Designing a minibinder against an actinomycete DUF3168 protein

The target is a DUF3168 domain-containing protein from Actinomycetes, possibly just one domain of it. Its site combines a loop around Asn50, Ile51 and Val52, a strand carrying Trp100, Ala102 and Phe103, the stretch from Asn81 to Glu85, and residues near both chain ends.

Target sequence: MLLGSKRHPAVSVIVTYLAPKISVPIMNHAPANRPDSFVRVTRVGGVKKNIVTDGPMLTFECWHPVSAEALSMQILDLLENAPGEAVDYLGDDGKPHKAWLAFYEEVGAPTQHPDPEVPQTDRWVLTARLGISTNL

Starting binder: HEEEEELEEVKEAFDEVLSDYYKIKKVMRKHGKDNKDASKLVKKHFKKSKKLLQEIQDTEDPEEIRKKMEKLKDFFREAVREFKKVLKSQ

Predicted structure:
Amino acid sequence: MLLGSKRHPAVSVIVTYLAPKISVPIMNHAPANRPDSFVRVTRVGGVKKNIVTDGPMLTFECWHPVSAEALSMQILDLLENAPGEAVDYLGDDGKPHKAWLAFYEEVGAPTQHPDPEVPQTDRWVLTARLGISTNL
Amino acid sequence: HEEEEELEEVKEAFDEVLSDYYKIKKVMRKHGKDNKDASKLVKKHFKKSKKLLQEIQDTEDPEEIRKKMEKLKDFFREAVREFKKVLKSQ
């Protein structure tokens, strides 16, 4: 009988981890009522590594009305220190779940990436691959 | 079935390893600011821990994963011992 370990929802895990550590909103989509500064997290790929670890690849868009560089560097620092941390997140079933952040890999360093549709607001983007423990 | 039990055991062992890493990380962050040598040692230990976790993530065979977890546990014990020694020598 084949039993595959299950993956945690990576965006939910990382948003839960980061939200209490930053002073700006963090979310998985662009809000209708756009804050002056915020971080948007998008899963852009990644594969399950093995039975104990998932390897999601996530993009972090950091927005700021003047310069998003400092915010993006703050996110980078938090991600570099994430391995060895536990995250208690709320699942879609309304129940608490625990995931472990086991690994960090820089895929794309923070880079200024203006959005031509929003020229008045600065955007910096970084991409990381995270190791997140699996669930049974 | 026995295969399901082995996978559960490997998963539980990994959770235990990550729990140990979490505890060690908290202690080293708390006391790693006490002097320059402690701070340097914390960086060295975290770099190696991340490398060993990467090796585990890149391993498919559950028995080999278990062996690498034991290697990481051994490293944690050594790292704690070394860290205590540096703190005492100030």

The binder has 90 residues and three helices. Helix 1 runs from the target's Leu3 and Leu136 past Trp100 to Glu85, while helices 2 and 3 meet the Asn50 loop. All structures and outcomes here are computed, not measured. Each candidate is made from the running best and compared with it, and every swap is in the binder.

We begin with Leu53 to Asn and Lys73 to Arg, and the binder is predicted to underperform the running best, here the starting design. In helix 2, Asn53 turns a glancing contact with the target's Ala102 into packing and a backbone hydrogen bond, while position 73 makes no steady contact. Helix 1, however, loses packing against the target's Val52, Pro83 and Ala102. A new hydrogen bond need not improve the whole interface.

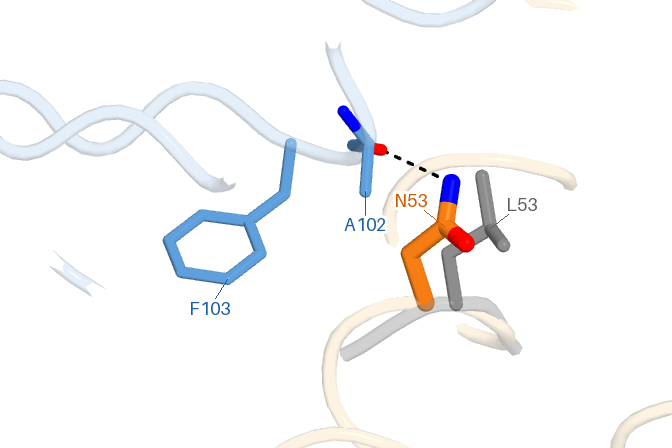
Leu53 to Asn beside the target's Ala102 and Phe103, with the old side chain gray, the new one orange and target residues blue. In every panel, a dashed line is a polar contact in that particular model; some don't hold up in repeat predictions, and the text doesn't count them.

Relative to the running best, Phe14 to Val with Tyr21 to Lys greatly weakens the predicted association. No reliable binding arrangement emerges. The two helix 1 rings had rested on the target's Val52 and on its Pro83 and Gly84, respectively, and a short valine and a charged lysine may be poor substitutes for those broad faces.

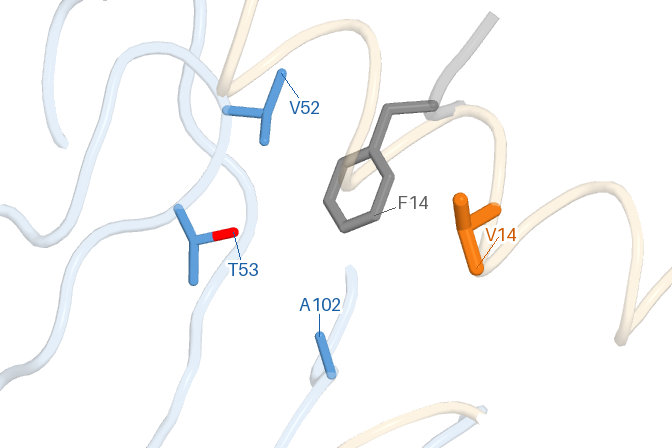
Phe14 to Val, overlaid on the earlier pose, near the target's Val52, Thr53 and Ala102.

Ser19 to Gln with Gln54 to Tyr is a probable large impairment. The original residues lay against the target's Trp100 and Phe103, respectively. Both replacements are bigger, so crowding is conceivable, but the model cannot place this binder with confidence.

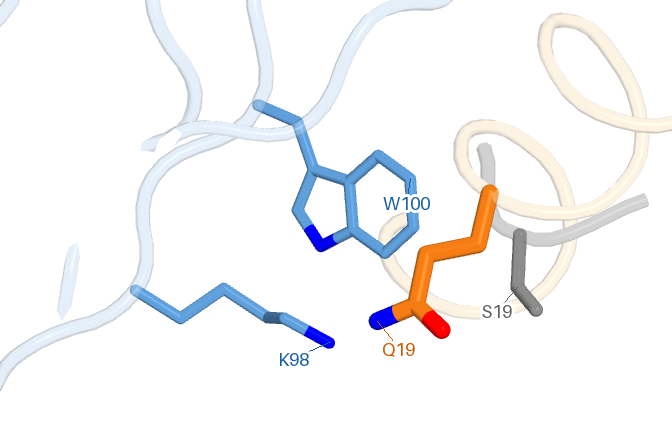
Ser19 to Gln, overlaid on the earlier pose, near the target's Lys98 and Trp100.

With Leu7 to Pro and Tyr21 to Asn applied, binding is presumably much reduced. Again the placement is uncertain. Proline lacks the amide hydrogen a helix needs and may distort the segment facing the target's Leu3 and Ile51, while asparagine removes the ring that covered the target's Pro83.

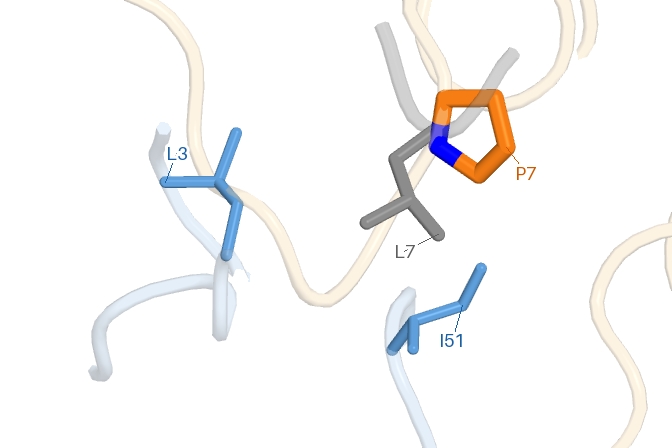
Leu7 to Pro, overlaid on the earlier pose, near the target's Leu3 and Ile51.

With Leu18 to Ile and Tyr22 to Leu in place, the binder is expected to fall far below the running best. Both original residues touched the target's Trp100, and the variant finds no convincing fit. The swaps keep hydrophobic character but move a branch and remove a ring, suggesting that shape matters here.

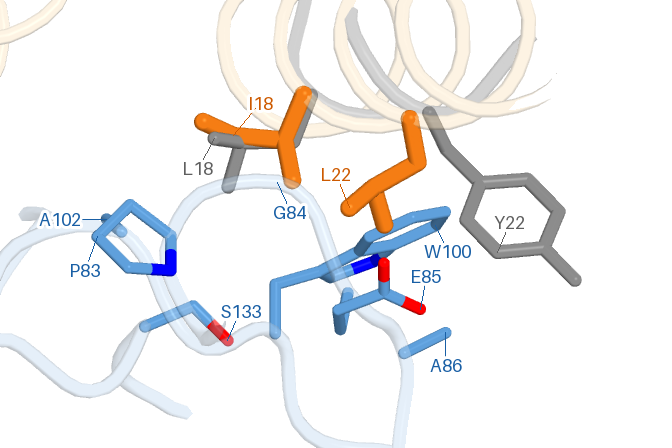
Tyr22 to Leu and Leu18 to Ile, overlaid on the earlier pose, near the target's Gly84, Glu85, Trp100 and Ala102.

Relative to the running best, Leu18 to Met with Gln57 to Phe strengthens the predicted association. Flexible Met18 keeps the packing on the target's Trp100 and Ala102. Phe57, in helix 2, retains the backbone hydrogen bond to the target's Asn50 and contacts with Thr53 and Phe103, trading Lys49 for Ala102. A ring plausibly suits this largely nonpolar patch, although neither swap is tested alone. Both are carried forward.

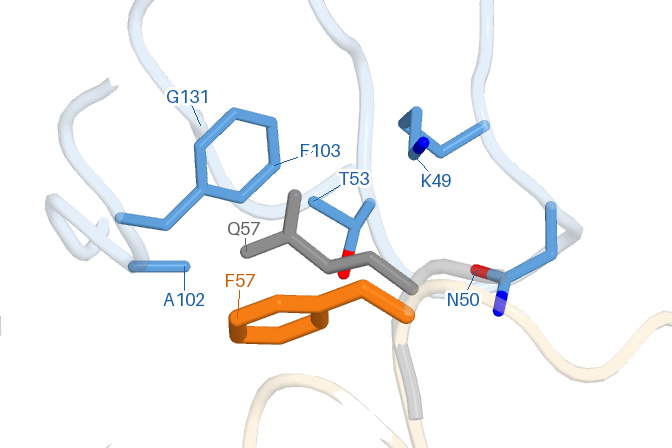
Gln57 to Phe among the target's Lys49, Asn50, Thr53, Ala102 and Phe103.

Glu3 to Arg with Phe14 to Leu is a probable large impairment. Position 3 touches the target's Leu3 either way. Leu14 keeps the target's Val52 but no longer reaches Ser133, and the binder's Lys11 loses its hydrogen bond to the target's Thr134 backbone. Leucine may be too short here.

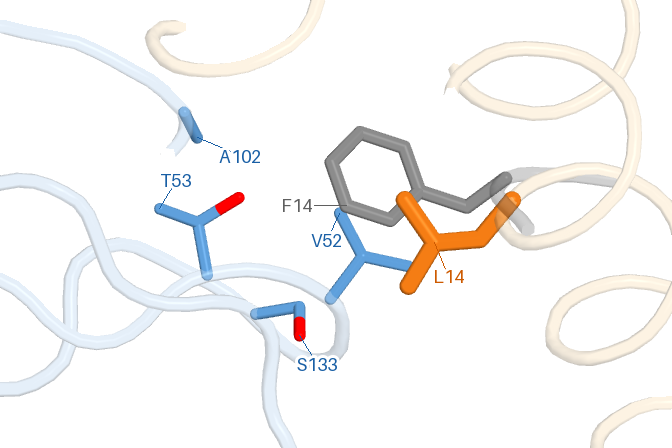
Phe14 to Leu near the target's Val52 and Ser133.

With Ser19 to Phe and Ile65 to Tyr applied, binding is presumably far weaker. Despite its size, Phe19 only grazes the target's Trp100. In helix 3, Tyr65 meets the target's Val52 instead of Asn50, while the binder's Ile56 loses its backbone bond to that asparagine and Pro62 leaves the target's Ile51. Added bulk seems to dislodge the grip on this loop.

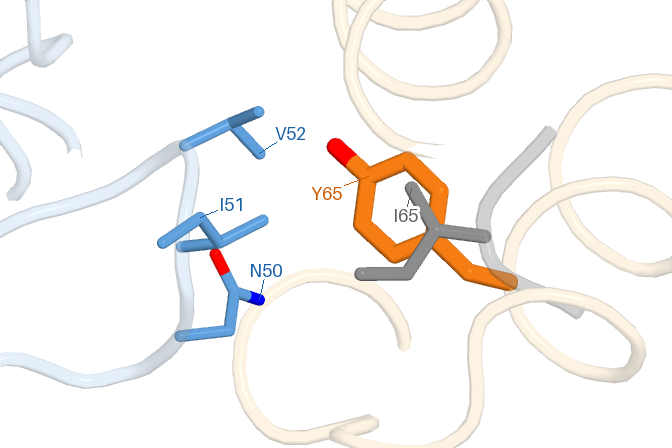
Ile65 to Tyr beside the target's Asn50, Ile51 and Val52.

With Met18 to Leu and Ile65 to Asn in place, the binder is predicted to underperform the running best badly. It has no dependable placement. Leu18 was compatible with the starting complex, so suspicion leans toward Asn65, which replaces nonpolar packing on the target's Asn50 with a small amide.

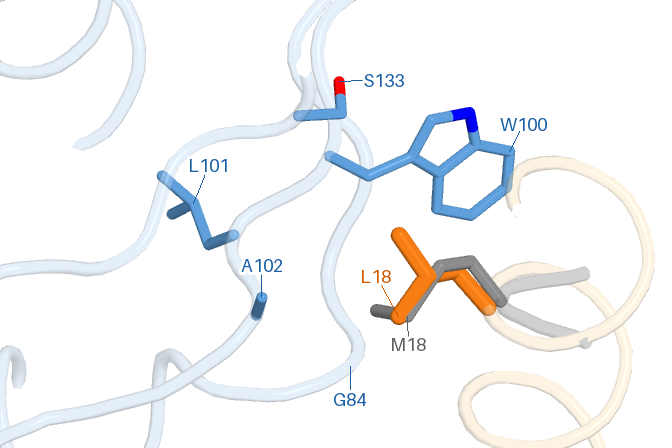
Met18 to Leu near the target's Trp100 and Ala102.

Relative to the running best, Glu4 to Leu with Lys25 to Phe sharply weakens the modelled association. Leu4 gains only a brush with the target's Leu2 and Leu3. Lys25, in helix 1, had donated hydrogen bonds to the target's Asn81 and Pro83 backbone and formed a salt bridge with Glu85. Phenylalanine can do neither and loses steady contact, which probably explains the drop.

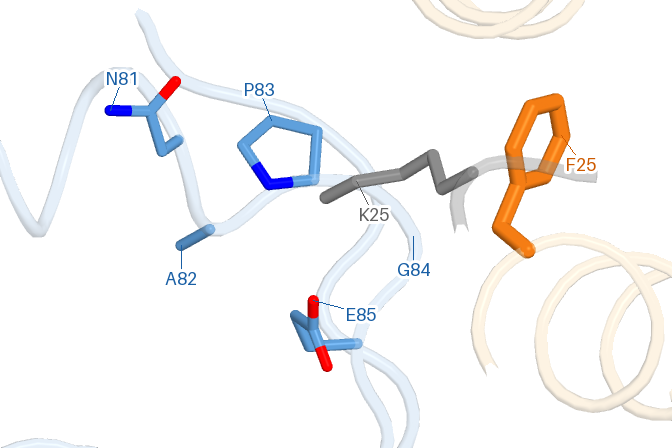
Lys25 to Phe near the target's Asn81, Pro83 and Glu85.

Lys11 to Leu with Gln54 to Lys is a probable improvement. Leu11 gives up the hydrogen bond to the target's Thr134, keeps Asn135 and Leu136, and adds Val52, nonpolar company that may suit leucine. The binder's Asp15 gains a salt bridge to the target's Lys98 and a hydrogen bond to Trp100. Position 54 has no steady contact before or after. Both swaps are kept.

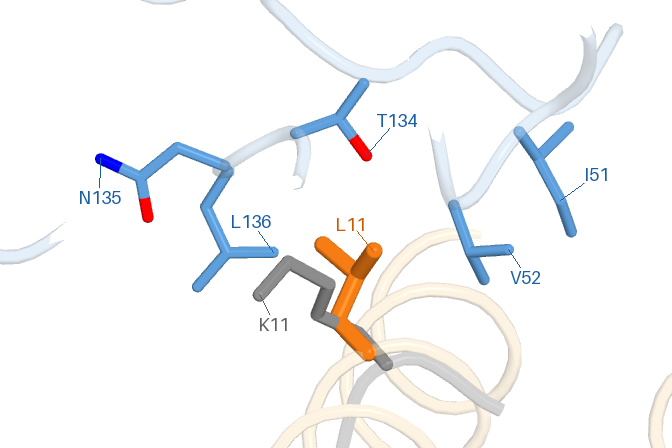
Lys11 to Leu among the target's Val52, Thr134, Asn135 and Leu136.

With Tyr22 to Ile and Phe57 to Leu applied, binding is presumably greatly reduced. Ile22 retains its target neighbors and adds Ala86, while Leu57 exchanges the target's Ala102 for Lys49. The binder's Asp15 loses its salt bridge, and Ser19 and Ile65 lose packing. Aliphatic side chains may fit these surfaces less well than flat rings.

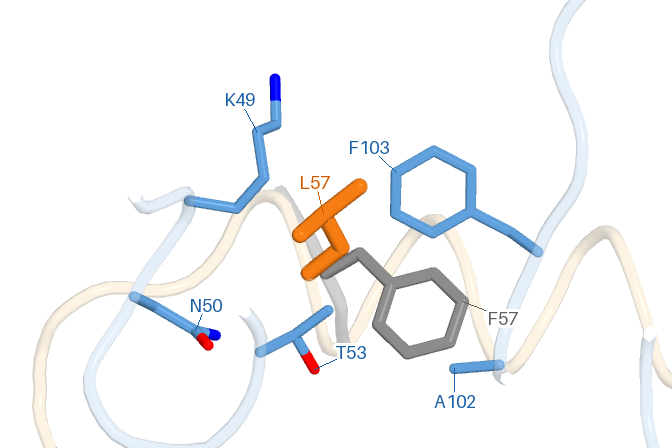
Phe57 to Leu near the target's Lys49, Thr53, Ala102 and Phe103.

With Ile56 to Val and Phe57 to His in place, the binder is expected to roughly match the running best. Both positions still bond to the target's Asn50 through their backbones. His57 loses the target's Ala102 but stays on Phe103 and hydrogen bonds to Thr53, so a polar ring appears acceptable. The running best is unchanged.

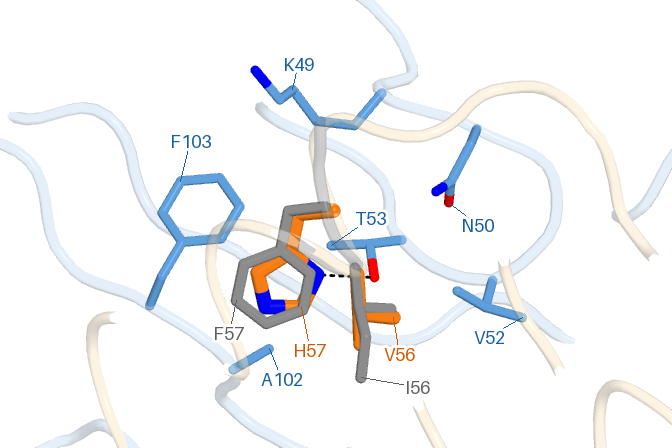
Phe57 to His and Ile56 to Val near the target's Asn50, Thr53 and Phe103.

Relative to the running best, Glu8 to Phe with Phe14 to Met leaves the predicted association about the same. Phe8 only skims the target's Leu136, on which the glutamate had rested. Met14 preserves contact with the target's Val52 and Ser133, suggesting that a long, flexible side chain can replace the ring. Neither swap is kept.

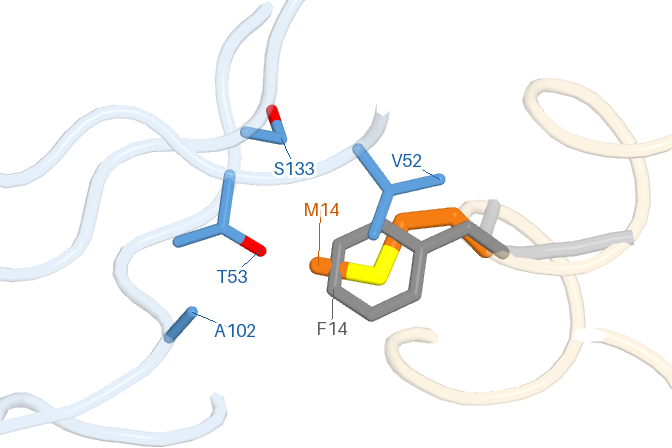
Phe14 to Met near the target's Val52 and Ser133.

Leu7 to Trp with Phe14 to Leu is a probable large impairment. Trp7 keeps the target's Leu3 but exchanges Ser5 and Leu136 for Ile51, and the binder's Tyr22 comes off the target's Gly84 and Glu85. Leu14 does reach the target's Ser133 this time, so reach alone cannot explain why both candidates carrying it fare poorly.

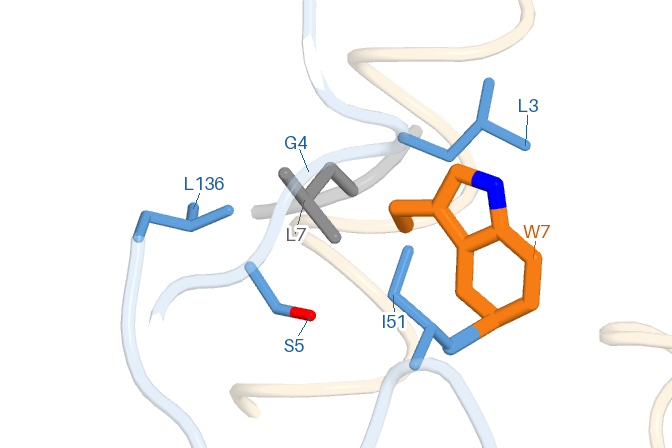
Leu7 to Trp near the target's Leu3, Ser5, Ile51 and Leu136.

With Tyr22 to His and Lys50 to Asn applied, binding is presumably enhanced. His22 keeps a ring on the target's Trp100 and adds a hydrogen bond to the Gly84 backbone. In helix 2, the binder's new Asn50 packs against the target's Phe103 and bonds to the Tyr104 backbone, where lysine made no steady contact. These bonds may outweigh the salt bridges lost by the binder's Asp15 and Arg29. Both swaps are carried forward.

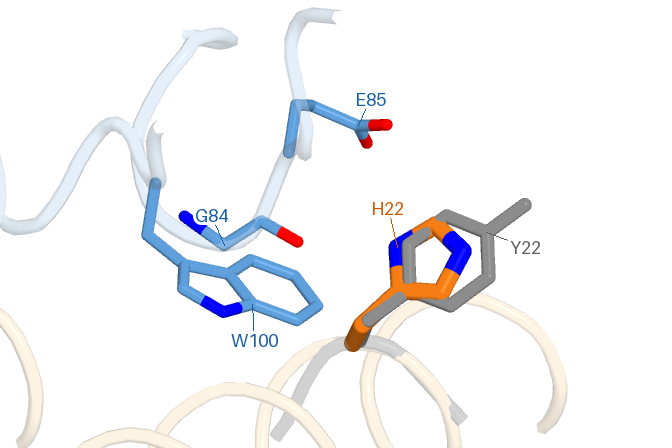
Tyr22 to His beside the target's Gly84, Glu85 and Trp100.

With Tyr21 to Phe and Leu53 to Asn in place, the binder is predicted to perform about as well as the running best, which stays. Phe21 still covers the target's Pro83 and Gly84, so the hydroxyl looks dispensable. Asn53 again bonds to the target's Ala102 backbone without evident benefit.

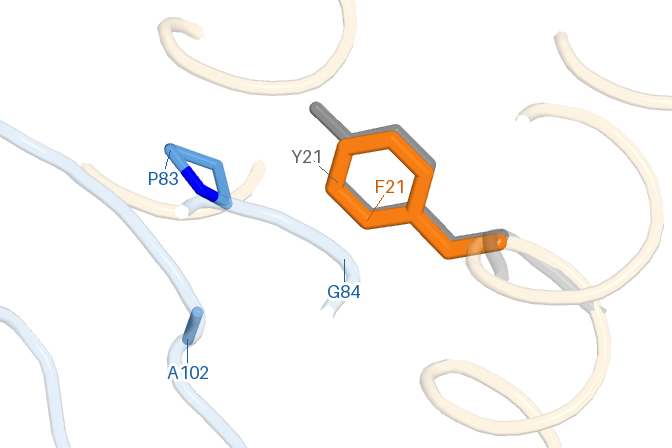
Tyr21 to Phe near the target's Pro83 and Gly84.

Relative to the running best, Val17 to Asp with Tyr21 to Phe barely alters the modelled association. Position 17, in helix 1, has no steady target contact in either form. Phe21 again preserves the packing, supporting the inference that the ring is what matters. Neither swap is adopted.

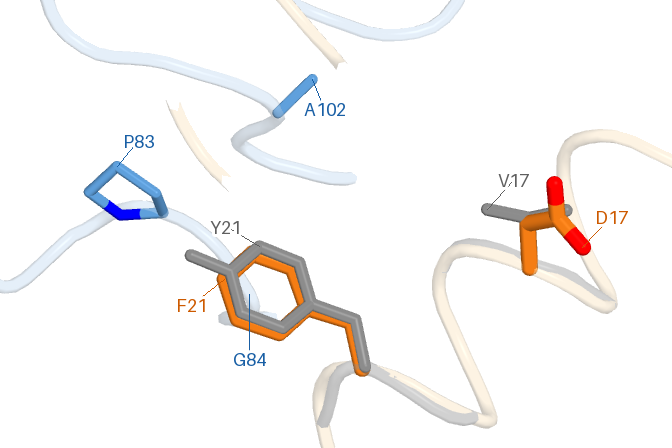
Tyr21 to Phe and Val17 to Asp, with the target's Pro83, Gly84 and Ala102.

Leu7 to Asn with Leu53 to Ile is probably a wash. Asn7 keeps the target's Ile51 but loses Leu3 and Leu136, while Ile53 adds the target's Phe103 to Ala102. The changes may offset each other, or these contacts may count for little. The running best stands.

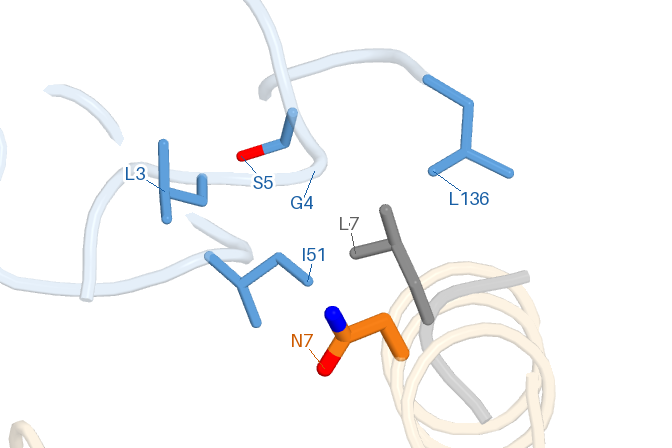
Leu7 to Asn near the target's Leu3, Ile51 and Leu136.

The best design overall carries Lys11 to Leu, Leu18 to Met, Tyr22 to His, Lys50 to Asn, Gln54 to Lys and Gln57 to Phe. It is predicted to bind far better than the start, with a confidently modelled interface in which Lys54 now forms a salt bridge with the target's Glu105.

Final binder: HEEEEELEEVLEAFDEVMSDYHKIKKVMRKHGKDNKDASKLVKKHFKKSNKLLKEIFDTEDPEEIRKKMEKLKDFFREAVREFKKVLKSQ

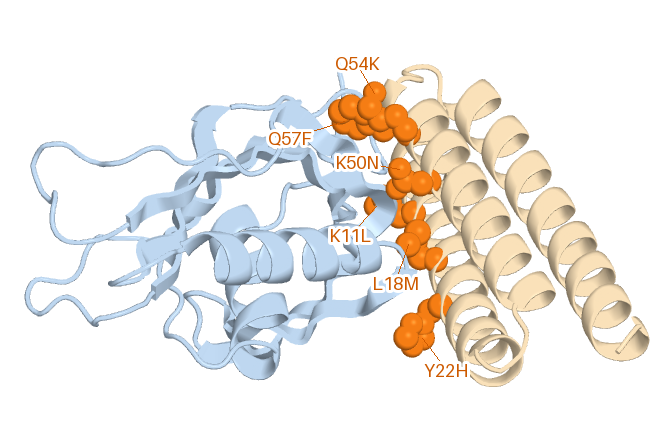
The final complex, with the target pale blue, the binder pale orange and side chains that differ from the start as orange spheres.

What does this target want? Because swaps come in pairs, individual preferences remain inferences. Along helix 1, the predictions favor leucine at 11 and phenylalanine or methionine at 14 against the target's Val52, and methionine at 18 and a small serine at 19 against Trp100. They favor an aromatic ring at 21 over the target's Pro83, histidine at 22 beside Gly84, and lysine at 25 for the backbone oxygens and charge around Glu85.

Across helices 2 and 3, they favor asparagine at 50, lysine at 54 and a ring at 57 around the target's Phe103, with isoleucine at 65 and intact backbone bonds to the target's Asn50. The predictions argue against proline or tryptophan at 7, valine or leucine at 14, bulk at 19, losing the rings at 21, 22 or 57, phenylalanine at 25, and tyrosine or asparagine at 65.